Mutating a minibinder against a bacterial 8-oxoguanine DNA glycosylase

The site on this 8-oxoguanine DNA glycosylase from Gammaproteobacteria poses a problem of mixed chemistry. Aromatic and aliphatic side chains lie among hydroxyl groups, exposed backbone and charges of both signs. A binder has to cover the greasy patches without stranding polar groups away from water.

Target sequence: MNHQRAYLTVGKSLIHFDIPHEHSEVVPGVKWGKIVAFPTVAYWLYTVLSKRLDNTNIQYKLGRSLHEEVGACLLGGHGIPAAVGLAAYEQLKSHGAFSGVAHSEEQLLEWLSQPIHLNGKDIKYRFAKQKATYLHHALKRLSEETPPTESGMALRNWLTEIKGIGLKTASWIARNWLDADDVAILDIHIYRAGLLGGFFDDNFTVEKDYLALEQRFIELAQAMEVRTSELDAVMWYEMQQSTSVKRLLEYREQLKNGLVDSGTVIRRVPKKRKADTEQLALI

The starting binder has 66 residues in three helices: MTKEEAKEMLAQALRQAKYVLGMPKEDAYDIFDRIVEENEGLSDEEFIKKILKKQKKVIKIIQENQ

In silico complex, binder last:
């Protein structure tokens, strides 16, 4: 079969280029899928290319030093709303926590235990004791050793030796700090994209198989001719915001269990609370 | 051109527009479905003309916001 045509508006021009046909394999066992079908591989390629044309330079770094980057990533993460993690980071930063001086665990806990001002309210950072311990270990290690920075993998591996820093957080720090493409930030959102896109297998989990899944993700990005970091970022952003992921996962489970066949059309949930932009009225 | 090719061109224009306008992808799908449903009763020739006219409008919006 031939190809599917992609169309992108660039300035005053409509350009086109060809992506392999939807049934063609991007890597062995993984099909491209249709460009407009969320969340196929072709969908993600088009998303990366569209974002490049937006000319928005994605700033991965959260801090101005590696100390700050480690702090920002440790204070955020799973189970912590992004705004809360950032506010805790800014509060510690305002006390000089990331200046390169190795502060005691007790000092870090004291600063994290102070009310955090967010959106006109004072809130309590719920993980203050645990994060103070992790921050103490990480910041002390950074004050005593020069971390390797020759590659994302070297930095990531060094970081995982620090108590409280696992593979995901270490990969997040390394990707952000070094703009690295030899690591990937894998979480439930990327894992789900892999299941739905066919490039991850149910027999693997992020918790048990991080490095194997990471290698598959990097190979996918290479076959798509995009950077690992840009693919990771666009997938994470859309997957965590999508209202259709649950329904798609349920359909995938039904298909696996023989409750539907592969020809069954996946229906979108009818909209009850459609969000219209002003420009939707013009179409 | 075919009806499916015209629909694909509209769908992709809406996909690009979602990034330029910052709208959720579900809104782009909903606009696509509405346009297709409104025109399902037309002959193939008239359907294609209507869909491409909508695609051109979406392209203009992209250009005005880039």
């Amino acid at each position: 079969m031939n190809h599917q045509r992609a169309y992108l508006t660039v300035g005053k021009s409509l350009i086109h280029f060809d992506i392999p046909h939807e049934h063609s394999e991007v890597v062995p066992g993984v099909k491209w899928g249709k460009i407009v079908a969320f969340p196929t591989v072709a969908y993600w390629l088009y998303t990366v290319l569209s974002k490049r044309l937006d000319n928005t330079n994605i700033q991965y770094k959260l801090g101005r030093s590696l100390h700050e980057e480690v702090g920002a990533c440790l204070l955020g993460g799973h189970g912590i709303p992004a705004a809360v993690g950032l506010a805790a980071y800014e509060q510690l930063k305002s006390h000089g926590a990331f200046s390169g001086v190795a502060h005691s665990e007790e000092q870090l806990l004291e600063w994290l235990s102070q009310p955090i001002h967010l959106n006109g309210k004072d809130i309590k950072y719920r993980f203050a004791k645990q994060k103070a311990t992790y921050l103490h270990h990480a910041l002390k290690r950074l004050s005593e050793e020069t971390p390797p920075t020759e590659s994302g993998m070297a930095l990531r591996n060094w970081l995982t030796e620090i108590k409280g820093i696992g593979l995901k957080t270490a990969s997040w720090i390394a990707r952000n700090w070094l703009d690295a493409d030899d690591v990937a930030i894998l979480d439930i959102h990327i894992y789900r994209a892999g299941l739905l896109g066919g490039f991850f297998d149910d027999n693997f989990t992020v918790e048990k198989d991080y490095l194997a899944l990471e290698q598959r993700f990097i190979e996918l990005a290479q076959a798509m001719e995009v950077r690992t970091s840009e693919l990771d970022a666009v997938m994470w952003y859309e997957m965590q915001q999508s209202t259709s992921v649950k329904r798609l996962l349920e359909y995938r489970e039904q298909l696996k269990n023989g409750l539907v066949d592969s020809g069954t059309v996946i229906r979108r949930v009818p909209k009850k609370r459609k969000a219209d932009t002003e420009q939707l009225a013009l179409i | 051109m075919t009806k499916e090719e015209a629909k694909e061109m509209l769908a992709q224009a809406l996909r690009q527009a979602k990034y330029v306008l910052g709208m959720p992808k579900e809104d782009a799908y909903d606009i696509f479905d509405r346009i297709v449903e409104e025109n399902e009763g037309l002959s193939d020739e008239e359907f294609i003309k209507k869909i491409l006219k909508k695609q051109k409008k979406v392209i203009k919006i992209i250009q005005e916001n880039q």

However plausible they look, all structures and binding effects here are computed, not measured. Each mutant is built on the best design so far, called the reference, and compared with it. Mutations always refer to the binder.

1. After M23Q, predicted binding moves sharply upward. M23, in the loop following the binder's first helix, rests against target L280, whereas Q23 has no lasting partner. Binder K18 now touches L280 and gives up its salt bridge to target E238, while binder E26 engages target S242. The benefit may come from this resettling. M23Q joins the reference.

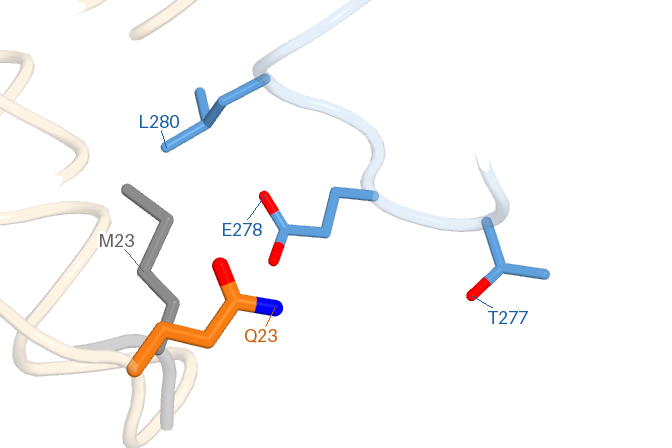
M23Q near target T277, E278 and L280, with the old side chain in gray, the new one in orange and target residues in blue. These views use one predicted model apiece and draw its polar contacts as dashes; the discussion ignores those that don't recur across predictions.

2. The I59F mutant is expected to bind less well and is dropped. I59, in the third helix, lies against target T9 and L14. The larger ring also reaches target K12 and S13, but binder E26, D27 and K57 lose contacts elsewhere. The extra bulk may shift how the binder sits.

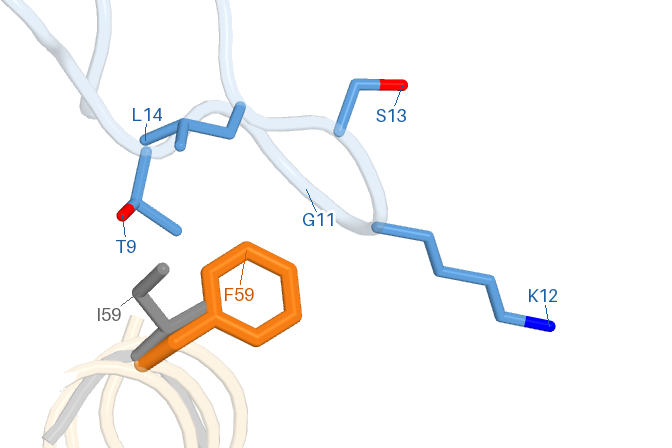
I59F beside target T9, K12, S13 and L14.

3. E8K against the reference: a large predicted advantage to the reference. E8, in the first helix, only grazes target I35 and V36, and the lysine just brushes target R5. Binder A11 also loses its hold on V36. Placing a positive charge near that arginine plausibly unsettles this end of the helix.

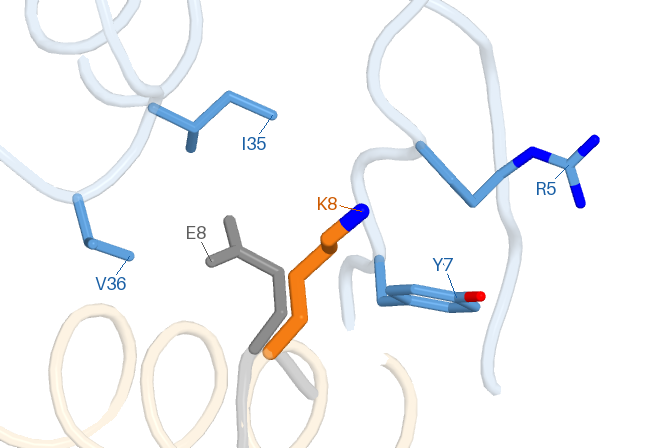
E8K among target R5, Y7, I35 and V36.

4. With I59P, modelled binding falls steeply. The isoleucine's contacts with target T9 and L14 give way to a complex that cannot be placed reliably. Proline lacks the backbone NH needed within a helix, so distortion of the third helix is a likely cause.

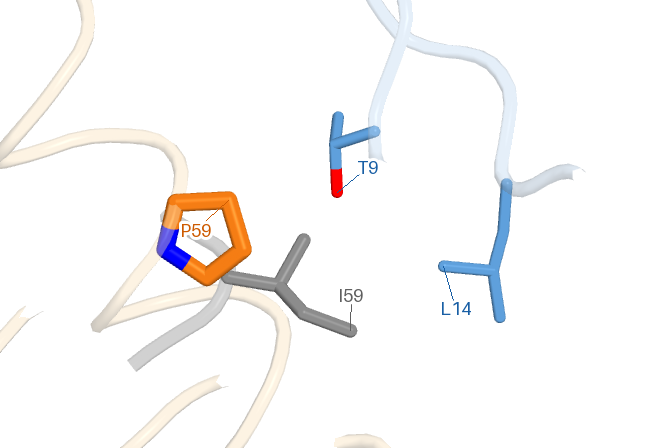
I59P with target T9 and L14.

5. The I62S mutant is another to discard, with weaker predicted binding. I62, late in the third helix, covers target T9, while the small, polar serine makes no sustained contact. Neighboring binder Q63 also loses its hydrogen bond to the backbone of target G11. Nonpolar bulk seems useful here.

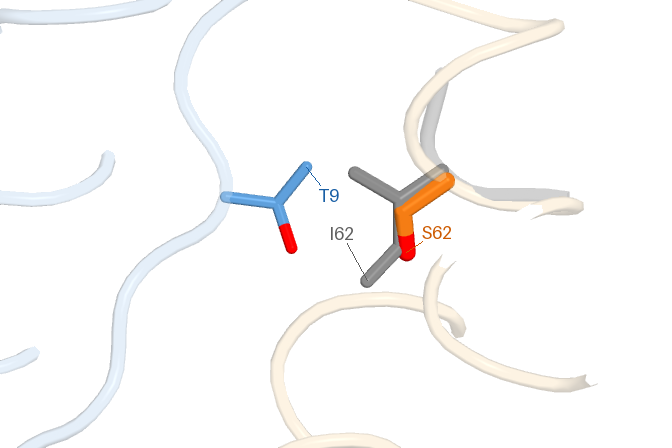
I62S next to target T9.

6. K18L against the reference is a predicted tie, so lysine stays. Both side chains reach from the first helix to target L280, presumably because lysine's hydrocarbon stem can do much the same job as leucine. Small contact changes elsewhere bring no net benefit.

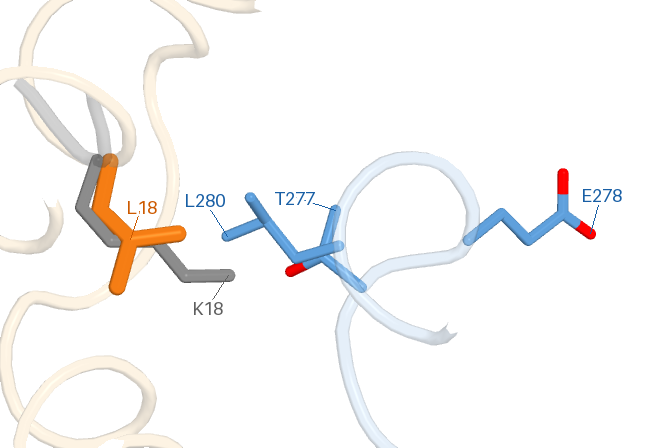
K18L near target T277, E278 and L280.

7. After R15M, predicted binding rises. R15, midway along the first helix, lies against target Y43 and Y46 and hydrogen bonds to Y43 and T47. Methionine gives up those bonds, keeps both tyrosines and adds target V36. A flexible, uncharged chain probably suits this patch because it avoids the cost of stripping water from a charge. R15M is carried forward.

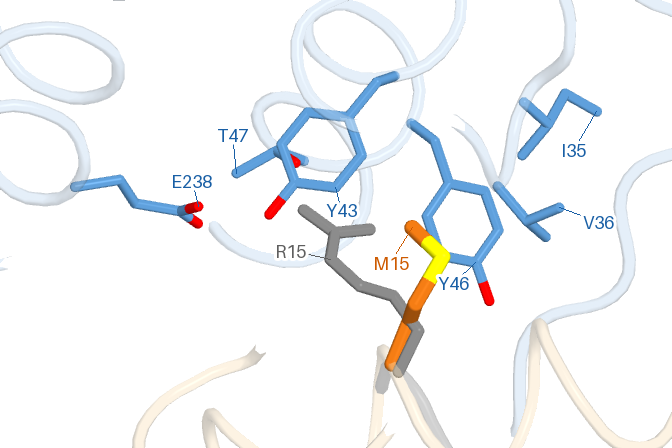
R15M among target I35, V36, Y43, Y46, T47 and E238.

8. The K18H mutant brings neither predicted gain nor loss and is set aside. In the current reference, K18 hydrogen bonds to target Y43 and forms a salt bridge with target E238. Histidine hardly reaches either. Together with K18L, this suggests that the position tolerates varied chemistry.

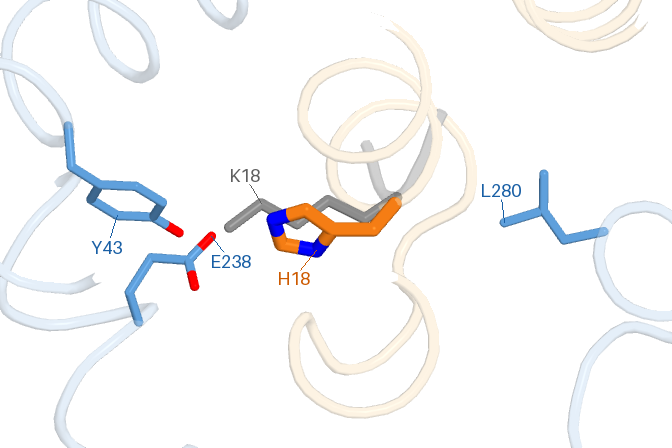
K18H near target Y43, E238 and L280.

9. E8D against the reference comes out about even in the model, and glutamate remains. E8 now touches target V36, while the shorter aspartate only skims V36 and target R5. Set beside E8K, this suggests that charge matters more here than reach.

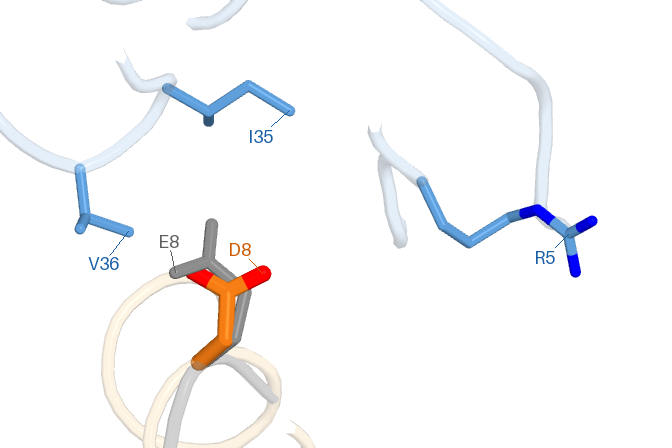
E8D beside target R5, I35 and V36.

10. With E8F+D27K, predicted binding drops a long way. In the reference, E8 touches target V36, and D27, in the second helix, sits against the like-charged target D276. Reversing that charge looks attractive, yet the mutant yields no trustworthy binding arrangement. Losing the acid at position 8 could explain this, but neither mutation can be blamed individually.

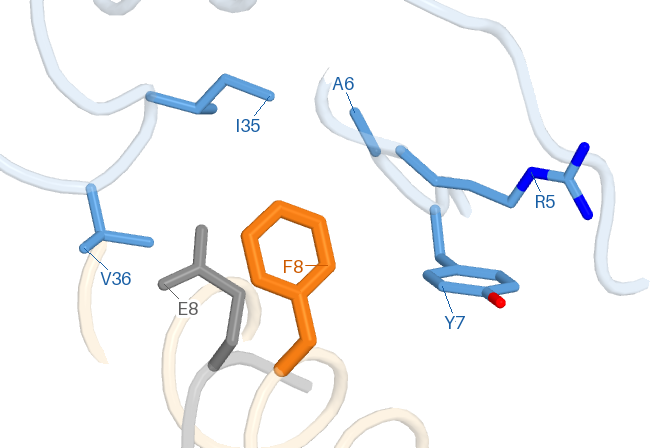
E8F with target R5, Y7, I35 and V36.

11. The Q16M+D30Q mutant is rejected for poorer predicted binding. In the first helix, methionine keeps Q16's contacts with target L8 and T9 and adds target Y46, but cannot make its hydrogen bond to the T9 backbone. In the second, Q30 lacks D30's salt bridge to target R268. Either polar loss could be responsible.

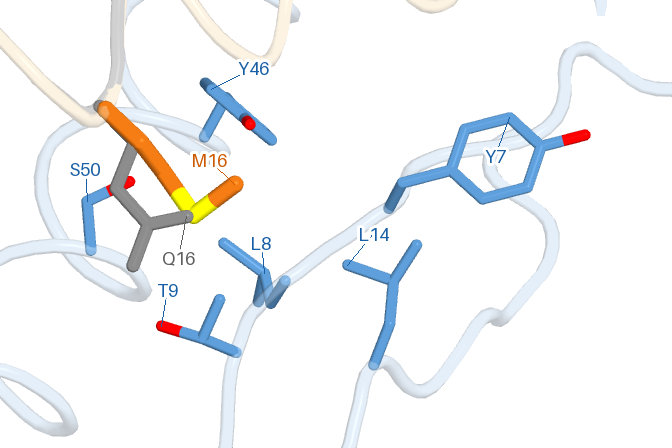
Q16M among target L8, T9 and Y46.

12. K25H+Q55M against the reference: the predicted advantage goes to the mutant. At the start of the second helix, histidine keeps K25's contact with target F38 and trades its salt bridge to target E238 for a hydrogen bond to target S242. Nearby, binder P24 and E26 gain contacts with target Q241 and T243. In the third helix, Q55 scarcely meets target L14, and M55 has no stable partner. The contacts point toward H25, but the two effects are not separated, and both mutations enter the reference.

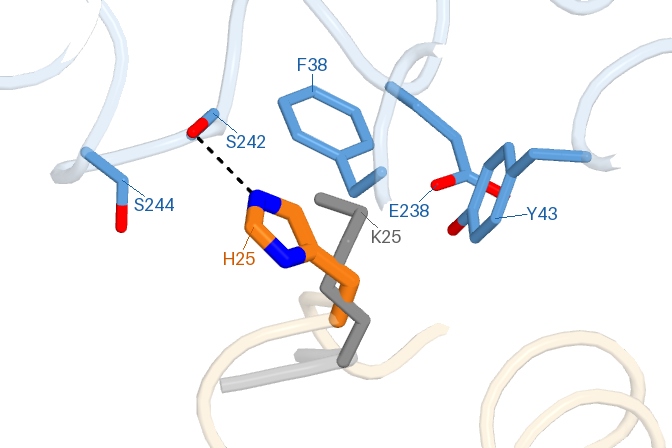
K25H near target F38, Y43, E238 and S242.

13. After M15K+A17T, computed binding moves downward. Lysine keeps target Y43 and Y46 and hydrogen bonds to target T47, but loses methionine's contacts with target I35 and V36. Further along the first helix, T17 meets target L280 more fully than alanine does. The result fits a preference for an uncharged residue at 15, though T17 may contribute.

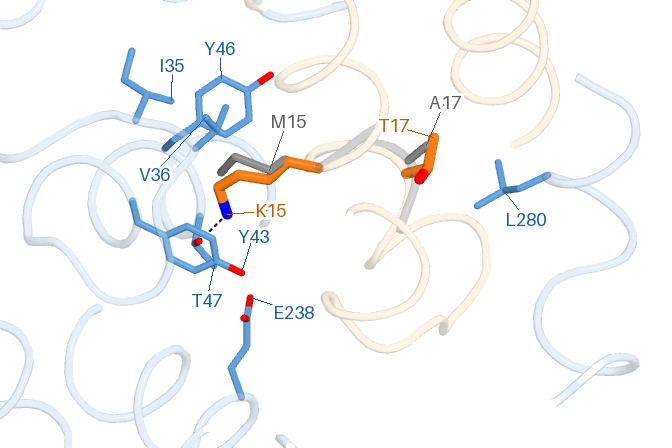
M15K+A17T with target I35, V36, Y43, Y46, T47 and L280.

14. The E26F+Q63H mutant is predicted to bind worse and is not kept. From the second helix, E26 hydrogen bonds to side chains and backbone across target S242, T243 and S244. Phenylalanine cannot, and adjacent binder H25 loses its contacts too. In the third helix, H63 touches target G11 and K12 but lacks Q63's bond to the G11 backbone. The E26 network is the likelier cause, though it is not tested alone.

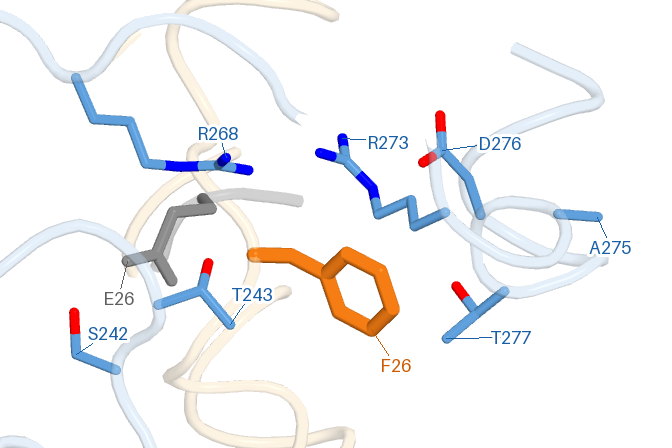
E26F near target S242, T243, R268 and D276.

15. R34K against the reference is a draw in predicted binding, so arginine is retained. R34, in the second helix, hydrogen bonds to the backbone of the target's terminal I283, while lysine finds no regular partner. That bond apparently adds little.

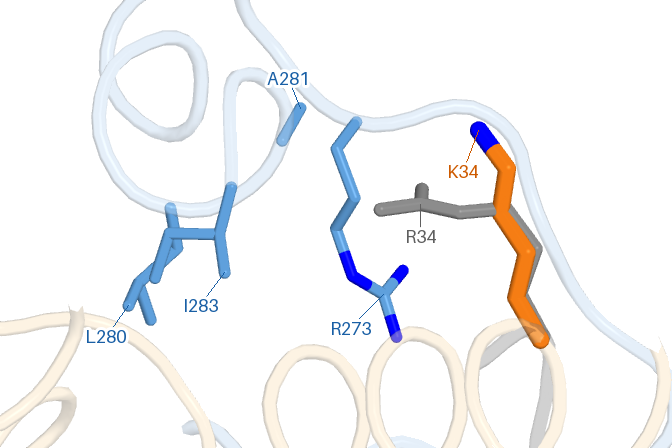
R34K near target L280, A281 and I283.

16. With Q12I+R34A, modelled binding moves neither up nor down, and the reference stands. In the first helix, isoleucine loses Q12's hydrogen bonds to the backbone of target R5 and Y7 but nestles against target Y7 and Y46. The backbones of binder M9 and A13 gain bonds to Y7, which may compensate. A34, like K34, lets go of target I283.

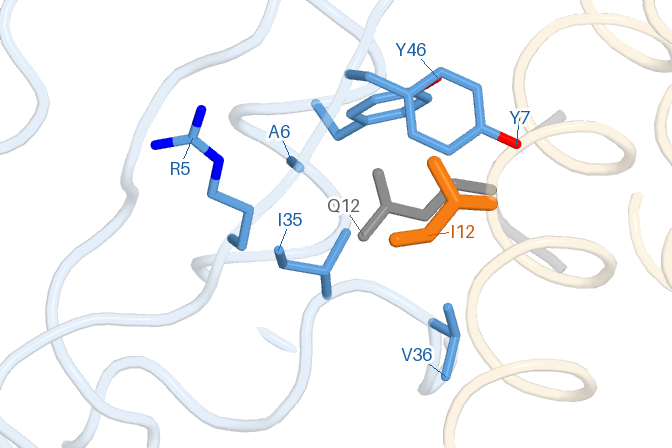
Q12I among target R5, A6, Y7, I35 and Y46.

The best design carries R15M+M23Q+K25H+Q55M. It has a confidently modelled interface and is predicted to bind far better than the start.

Final sequence: MTKEEAKEMLAQALMQAKYVLGQPHEDAYDIFDRIVEENEGLSDEEFIKKILKKMKKVIKIIQENQ

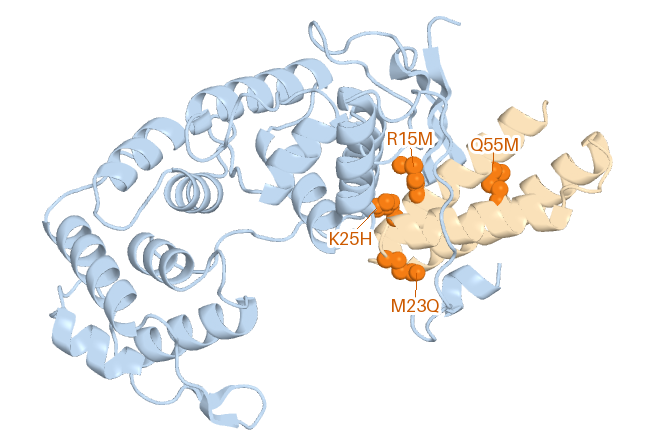
The final complex, with the target in pale blue, the binder in pale orange and side chains that differ from the start as orange spheres.

For this target, the predictions favor a first helix that places an uncharged, flexible side chain such as M15 against target I35, V36, Y43 and Y46, with an acid at binder position 8, near target R5. In the third helix, they favor aliphatic residues such as I59 and I62 over target T9 and L14. In the binder's loop, glutamine outperforms methionine at 23 without a steady contact of its own.

The evidence for polar anchors comes from paired mutations and is less certain. It favors H25 and E26 against target F38 and S242 to S244, and retaining the hydrogen bonding of binder Q16 and Q63 and the acid at 30. Binder positions 18 and 34, and probably 12, tolerate change, so not every modelled hydrogen bond needs preserving. The changes to avoid are a positive charge at 8 or 15, a bulky ring or proline at 59, a small polar residue at 62, and probably a nonpolar replacement for E26.